Editing an antibody Fv against a plasmid stabilization protein, trial by trial

The target is a bacterial plasmid stabilization protein, possibly one domain of it: MFQLIFTESYFKKEKTFLKKHNELTDKYKNILKLLELNPNHPSLKLHKLQGKFQDKYAISLTYSYRILLSFAVVENEILLIDIGNHEDVY
The starting antibody Fv, heavy chain (HC) then light chain (LC): VH: EVKLEESGGGLVQPGGSMKLSCVASGIFFSYLPMSWVRQSPEKGLEWVAEIEREPFGSATHYAASVKGRFTISRDDSKSSVYLQMNNLRPEDTGIYYCTTTLGKFGRIDYWGQGTSLTVSS VL: DIVLTQSPASLAVSLGQRATISCRASESVSEYGVDLLNWFQQRPGQPPKLLIYAASKLASGVPARFSGSGSGTDFSLNIHPMEEDDTAMYFCQQIYKLPFTFGGGTKLEIK

Predicted starting complex, target first:
Amino acid sequence: MFQLIFTESYFKKEKTFLKKHNELTDKYKNILKLLELNPNHPSLKLHKLQGKFQDKYAISLTYSYRILLSFAVVENEILLIDIGNHEDVY
Amino acid sequence: EVKLEESGGGLVQPGGSMKLSCVASGIFFSYLPMSWVRQSPEKGLEWVAEIEREPFGSATHYAASVKGRFTISRDDSKSSVYLQMNNLRPEDTGIYYCTTTLGKFGRIDYWGQGTSLTVSS
Amino acid sequence: DIVLTQSPASLAVSLGQRATISCRASESVSEYGVDLLNWFQQRPGQPPKLLIYAASKLASGVPARFSGSGSGTDFSLNIHPMEEDDTAMYFCQQIYKLPFTFGGGTKLEIK
């Protein structure tokens, strides 16, 4: 079970994203809940990124949209980094 | 250090109105859902209302017993949450706590000291 | 609404002995393998304080003599060894679905 860490940067990106995609708000809430409870749940499609995003992970919000995150050095914390279209996040 | 401080309680007659305030310090208030929980000897602890953080549209949720009479609101610029209570009834009597439920798993749980409301003739 | 039934309503325990408080939920409060049940301590004149979250996990700064167990609908809080400072009201709470409901409380005191 994990605690999600929000930065001011992520908070602004989240706000902008949900303003554009308000129909995804409930799905986003459920994805955050699942991420807190079980980040390895198959529906999240958690995967480690490569290249310039080494040490970062992504989960799927939809086929088109992703959330970029990292696991903090401190146990049971997940830092939320970015949200958006697959091409814009990666 | 996180601190939540309620104010605005007191004595009010049935049918009256009261507004509670809660000021938060030591946290990024905009990141937090905020809630009111009340306590009375007769009913124990009762969740009353919740307001979600701004990216979720500051959506509000109410217990059935208060819906239509109570309004929760927030002012992130003042790190404050409010509870406007109208058409008060004797069963609304109790201690009202401002709280936050950051993360559903309770790793962080912050309660204010409470403010007392008495609804009596 | 999910009803949480605590028992006993009142309990007196000798210093150094074990106190056990039960909480039964009217329906399962488990989601994705996590039991969404909390335990609170409330000393006289103070707000509630979180002791246990996710049924069995200790909150920060809570002594190891507190423990939680159970799953689904049946949960227990254990205090062993009982100390004088443990005289308080104890409440369970479910956070599985709104409205988040509390148990009726258990008054624990030294025998």
Every structure and every outcome below is computed; none has been measured in an experiment.

Trial 1 makes three edits to the starting design: HC R53→A, HC F105→L and LC E31→D. Residues are numbered straight along each chain. In the starting design, HC R53 in CDR-H2 forms a salt bridge with target E14, HC F105 in CDR-H3 packs against target M1, E36 and L37, and LC E31 in CDR-L1 forms a salt bridge with target K33. The set is strongly disfavored by the calculation, and the starting design remains the incumbent. The model gives no reliable placement for the new side chains. A likely factor is the lost positive charge opposite E14, since alanine cannot replace it, but the three edits cannot be separated.

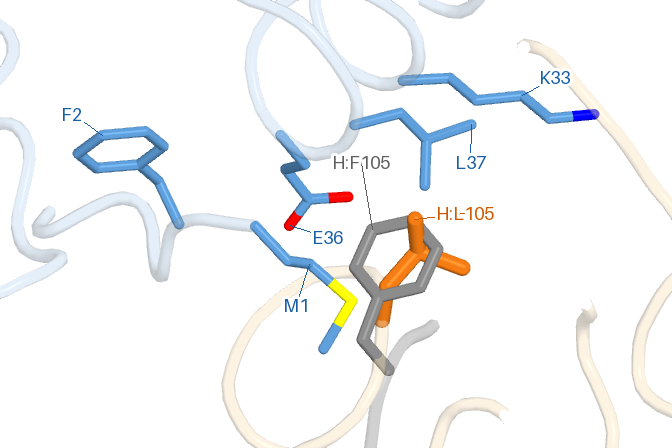
HC F105→L laid onto the earlier design's pose, with the old side chain gray, the new one orange and target residues M1, F2, K33, E36 and L37 blue. Each close-up shows one of several predicted models, with close polar atoms joined by dashes; only those that persist from model to model count as bonds in the text.

Trial 2 takes the same incumbent and edits HC P55→K, HC I108→E and LC L36→I. HC P55 lies against target K15, HC I108 in CDR-H3 against target Q3, and LC L36 in CDR-L1 only grazes target L37. The calculation strongly disfavors this combination too, so nothing is carried forward. The new contacts can't be read with confidence. One plausible problem is that K55 brings a positive charge close to K15, which is also positive, though the other two edits may share the blame.

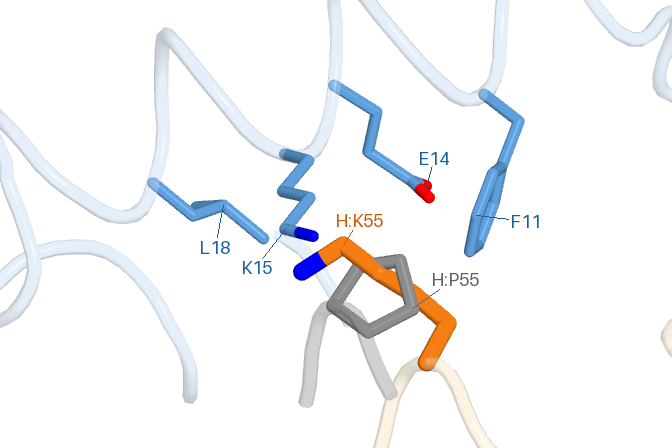
HC P55→K beside target residues F11, E14, K15 and L18.

Trial 3 is a single edit, LC Y96→D, in CDR-L3. Y96 has no steady contact with the target. The edit is neither favored nor disfavored by the calculation, and the incumbent stays. D96 comes only marginally near target K33. A position this far from the target probably has little influence, even when a ring is swapped for a charge.

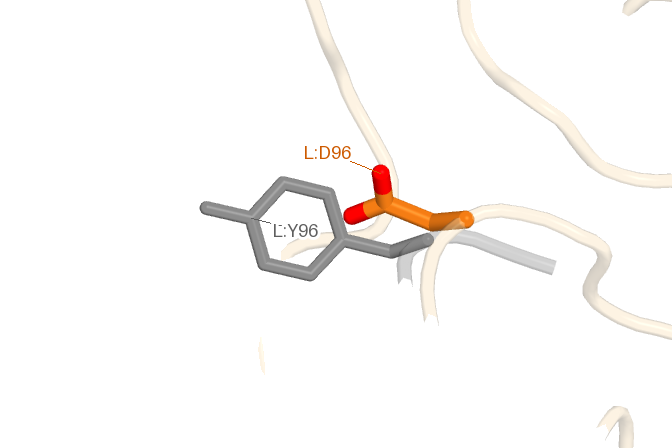
LC Y96→D, with no target residue close enough to be drawn.

Trial 4 combines HC R53→M, LC Y32→T and LC A54→Y. R53 holds its salt bridge with target E14, LC Y32 packs on target L34, L37 and H41, and LC A54 in CDR-L2 sits against target M1. Again the result is strongly disfavored by the calculation, and the incumbent is unchanged. The predicted pose is too uncertain to describe new contacts. Methionine has no charge to offer E14, and threonine has no ring to cover the leucines; either could matter, as could the bulk added at 54.

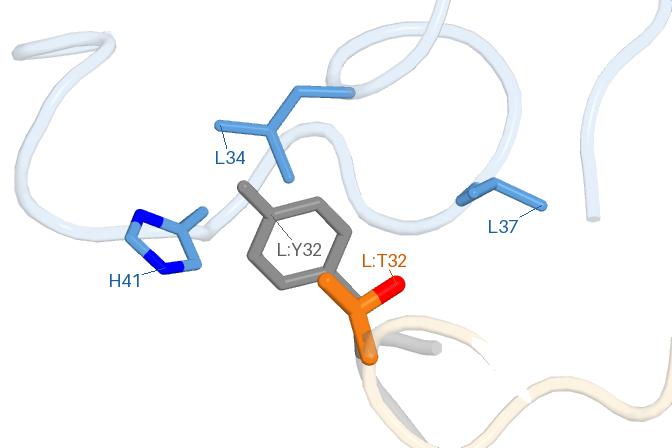
LC Y32→T beside target residues L34, L37 and H41.

Trial 5 tests LC A54→I alone, at the alanine that rests on target M1. On its own this edit is strongly disfavored by the calculation, and the incumbent holds. No trustworthy pose comes with it. Isoleucine is just as nonpolar as alanine but larger, so the likely trouble is size.

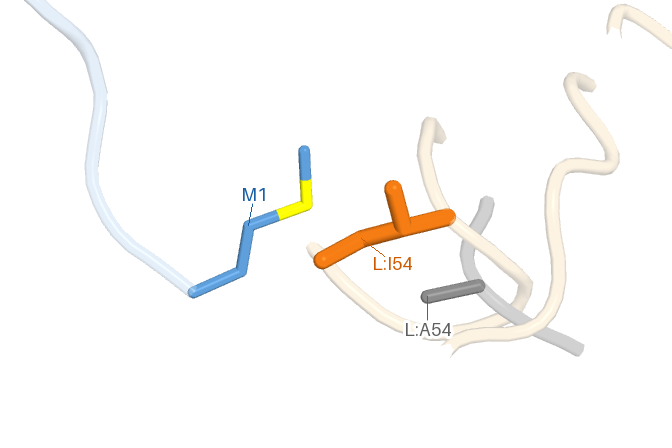
LC A54→I beside target residue M1.

Trial 6 edits HC E54→D, HC F56→W and HC K104→D. E54 packs on target K15 and forms a salt bridge with it, F56 packs on target L18, Y28 and K29, and K104 sits uncomfortably near target K33, a like charge. The calculation rates the trio level with the incumbent, which stays. D54 keeps the salt bridge but not the packing. W56 exchanges L18 for T25 while keeping Y28 and K29, and D104 just brushes F6, L32 and E36. HC P55 gains L18, while HC F105 loses M1 and L37. Gains and losses may simply offset each other.

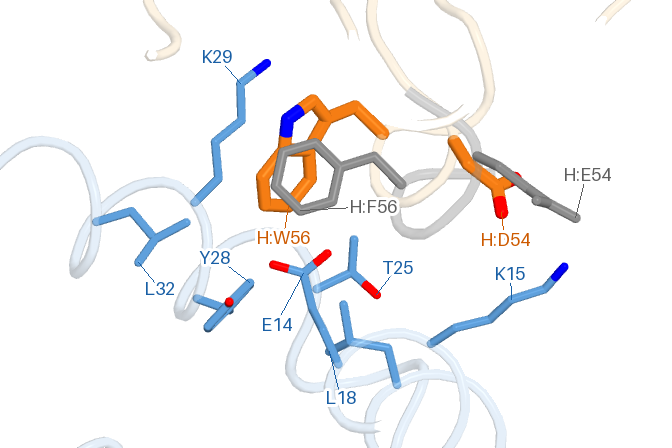
HC F56→W and HC E54→D beside target residues E14, K15, L18, T25, Y28, K29 and L32.

Trial 7 returns to position 56 with one edit, HC F56→E. As before, F56 packs on target L18, Y28 and K29. This edit is favored by the calculation, and the design carrying E56 becomes the incumbent. E56 touches only K29, yet HC K104 gains a backbone H-bond to E36, LC E31 now packs on L37, and LC V34 packs on M1. A negative side chain beside a positive lysine is the probable benefit, although the model shows packing there and no salt bridge.

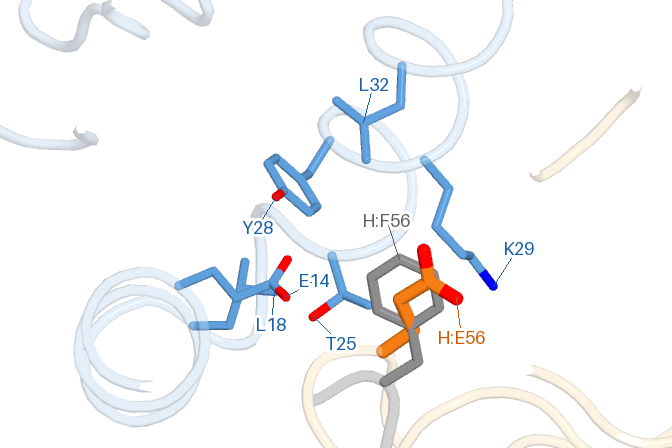
HC F56→E beside target residues E14, L18, T25, Y28, K29 and L32.

Trial 8 edits the new incumbent at HC R53→M, LC E31→I and LC Y32→I. R53 now packs on target F6 as well as pairing with E14, E31 pairs with K33 and packs on L37, and Y32 covers L34, L37 and H41. The outcome is strongly disfavored by the calculation, so the incumbent stands. The new side chains have no dependable placement. Two charges that faced opposite charges on the target are gone, which probably hurts, but the share due to each edit is unknown.

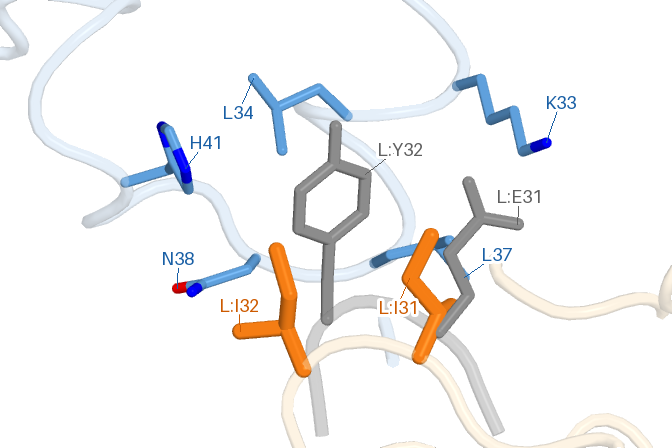
LC Y32→I and LC E31→I laid onto the earlier design's pose, beside target residues K33, L34, L37, N38 and H41.

Trial 9 edits HC S30→A, HC Y31→R and HC K104→F. In CDR-H1, S30 packs on target F11, while Y31 packs on F6, T7, E8 and F11 and its side chain H-bonds to the backbone of E8. K104 packs on K29, and its backbone H-bonds to E36. The set is favored by the calculation, and all three edits are carried forward. A30 keeps F11. R31 keeps F6 and its side chain H-bonds to the backbone of L4. F104 packs on K29, L32 and K33 and retains the backbone H-bond. Elsewhere, HC F28 gains F11, while HC R53 loses F6. Removing a positive charge from beside two target lysines likely helps, but no trial isolates it.

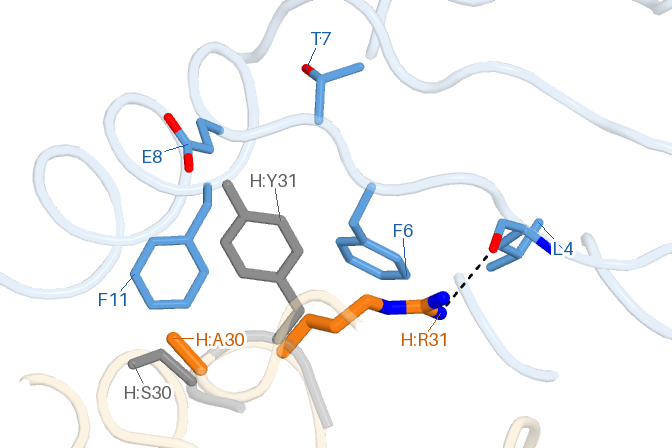
HC Y31→R and HC S30→A beside target residues L4, F6, T7, E8 and F11.

Trial 10 is HC P55→T alone. P55 packs on target F11, E14 and K15. The edit is strongly disfavored by the calculation, and the incumbent remains. T55 keeps all three contacts and adds an H-bond to E14, while HC E54 stops packing on K15. These modest changes don't explain so large a drop.

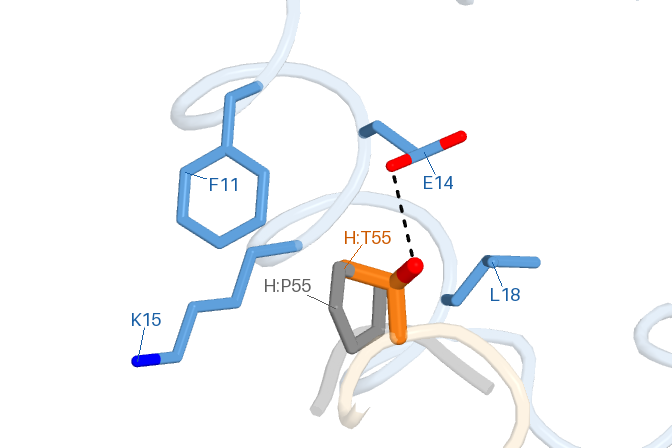
HC P55→T beside target residues F11, E14, K15 and L18.

Trial 11 edits HC E56→F, HC F104→W and HC F105→Y. E56 packs on target K29, F104 on K29, L32 and K33, and F105 on M1, K33, E36 and L37. Together they are disfavored by the calculation, and the incumbent stays. F56 regains L18, T25 and Y28 alongside K29. W104 keeps its three neighbors but loses the backbone H-bond to E36, and Y105 makes only slight contact with M1 and E36. Losing the negative charge near K29 may contribute; the extra packing at 56 evidently doesn't rescue the set.

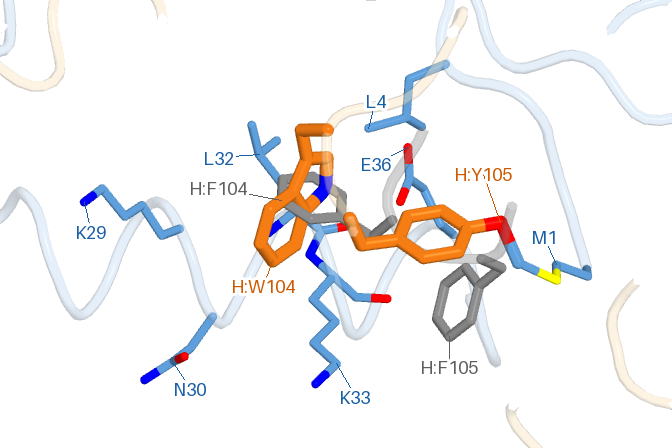
HC F104→W and HC F105→Y, with the old binder laid onto the new pose, beside target residues M1, L4, K29, N30, L32, K33 and E36.

Trial 12 tests HC F104→W by itself, starting from the same contacts with target K29, L32, K33 and E36. The calculation finds no real difference, and the incumbent is kept. W104 packs on K33 alone and keeps the backbone H-bond to E36, while HC F105 loses K33. One large aromatic replacing another probably accounts for the small effect.

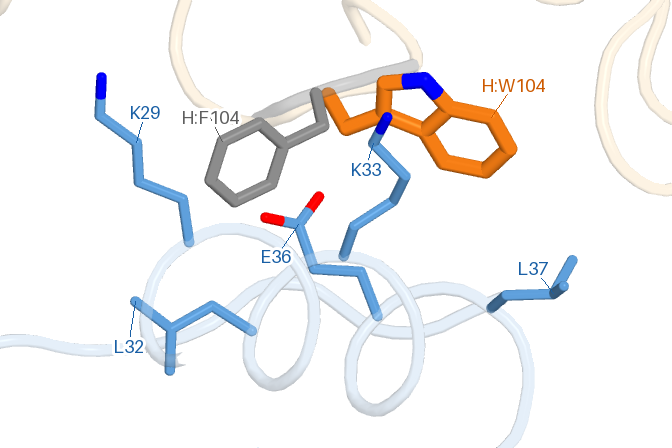
HC F104→W beside target residues K29, L32, K33, E36 and L37.

Trial 13 edits HC P55→V, HC F105→Y and HC G106→S. P55 packs on target F11, E14 and K15, F105 on M1, K33, E36 and L37, and G106 has no steady contact. This set is favored by the calculation, and all three edits join the incumbent. V55 packs on F11 and K15, the backbone of Y105 H-bonds to E36, and S106 lightly touches E36. HC R53 regains F6, but HC E54 loses its salt bridge with K15. Valine is close to threonine in size but nonpolar, which may suit the spot beside F11; the gain still belongs to the set.

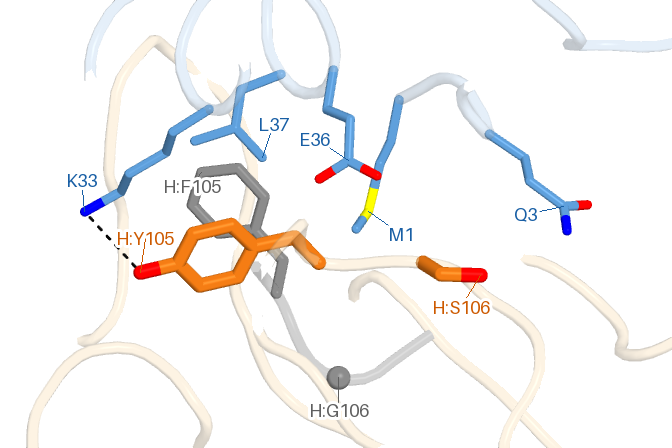
HC F105→Y and HC G106→S beside target residues M1, Q3, K33, E36 and L37.

Trial 14 edits HC E56→S, LC Y32→I and LC Y53→H. E56 packs on target K29, Y32 on L34, L37 and H41, and Y53 barely reaches M1. The trio is disfavored by the calculation, leaving the incumbent in place. S56 only skims T25, I32 keeps H41 alone, and H53 is as marginal as Y53 was. LC E31 also loses its salt bridge with K33. The lost charge at 56 and lost ring at 32 are both reasonable suspects.

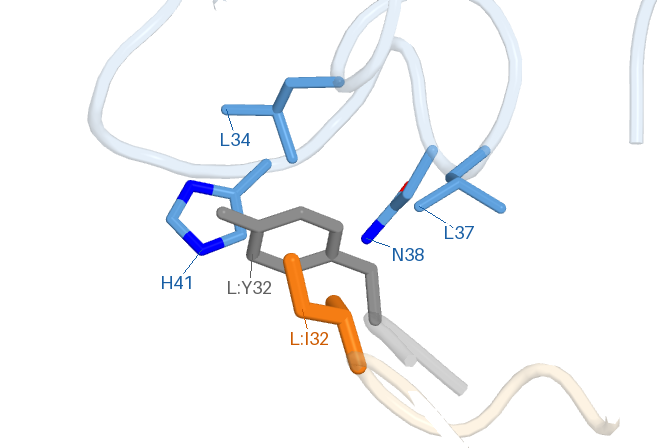
LC Y32→I beside target residues L34, L37, N38 and H41.

Trial 15 is LC V34→T alone. V34 packs on target M1 and L37. The edit leaves the computed ranking essentially unchanged, so V34 stays. T34 keeps both contacts, and its side chain H-bonds to the backbone of L37. The two side chains are similar in size, and the added H-bond brings no predicted gain.

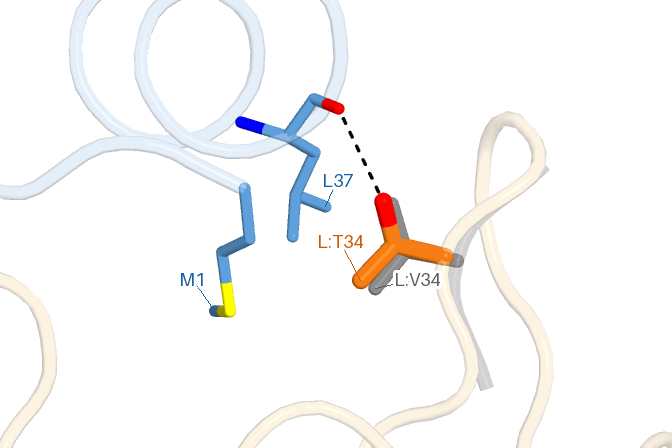
LC V34→T beside target residues M1 and L37.

The overall best is the design from trial 13, strongly favored over the start by the calculation, with a moderately confident predicted interface. All its changes are in HC: VH: EVKLEESGGGLVQPGGSMKLSCVASGIFFARLPMSWVRQSPEKGLEWVAEIEREVEGSATHYAASVKGRFTISRDDSKSSVYLQMNNLRPEDTGIYYCTTTLGFYSRIDYWGQGTSLTVSS VL: DIVLTQSPASLAVSLGQRATISCRASESVSEYGVDLLNWFQQRPGQPPKLLIYAASKLASGVPARFSGSGSGTDFSLNIHPMEEDDTAMYFCQQIYKLPFTFGGGTKLEIK

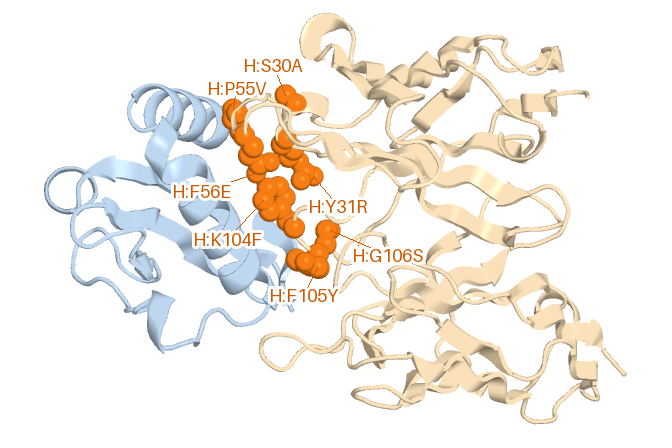
The whole final complex, target pale blue and binder pale orange, with side chains that differ from the start shown as orange spheres.

What the predictions favor is a binder that matches this target's charges and covers its greasy patches. On HC, keep R53 opposite target E14: alanine and methionine appear only in strongly disfavored sets. Position 56, near K29, favors glutamate, the one choice there backed by a single-edit gain. E52 also pairs with K29 but is never tested. Position 55 favors a small nonpolar residue beside F11; threonine fails alone, lysine fails in a set, and valine succeeds in one. At 104, near K29 and K33, use a large aromatic, with phenylalanine and tryptophan about equal. Position 105 is less certain, since tyrosine appears in both a favored and a disfavored set. R31 comes with a favored set, so its own value is open.

On LC, keep E31 for K33 and Y32 for L34, L37 and H41; every set that changes either one loses, though none isolates it. Keep position 54 small against M1. Position 34 accepts valine or threonine, and position 96 matters little. Above all, avoid bulk at LC 54, and be wary of placing positive charge beside the target's lysines or giving up the charges that face E14, K29 and K33.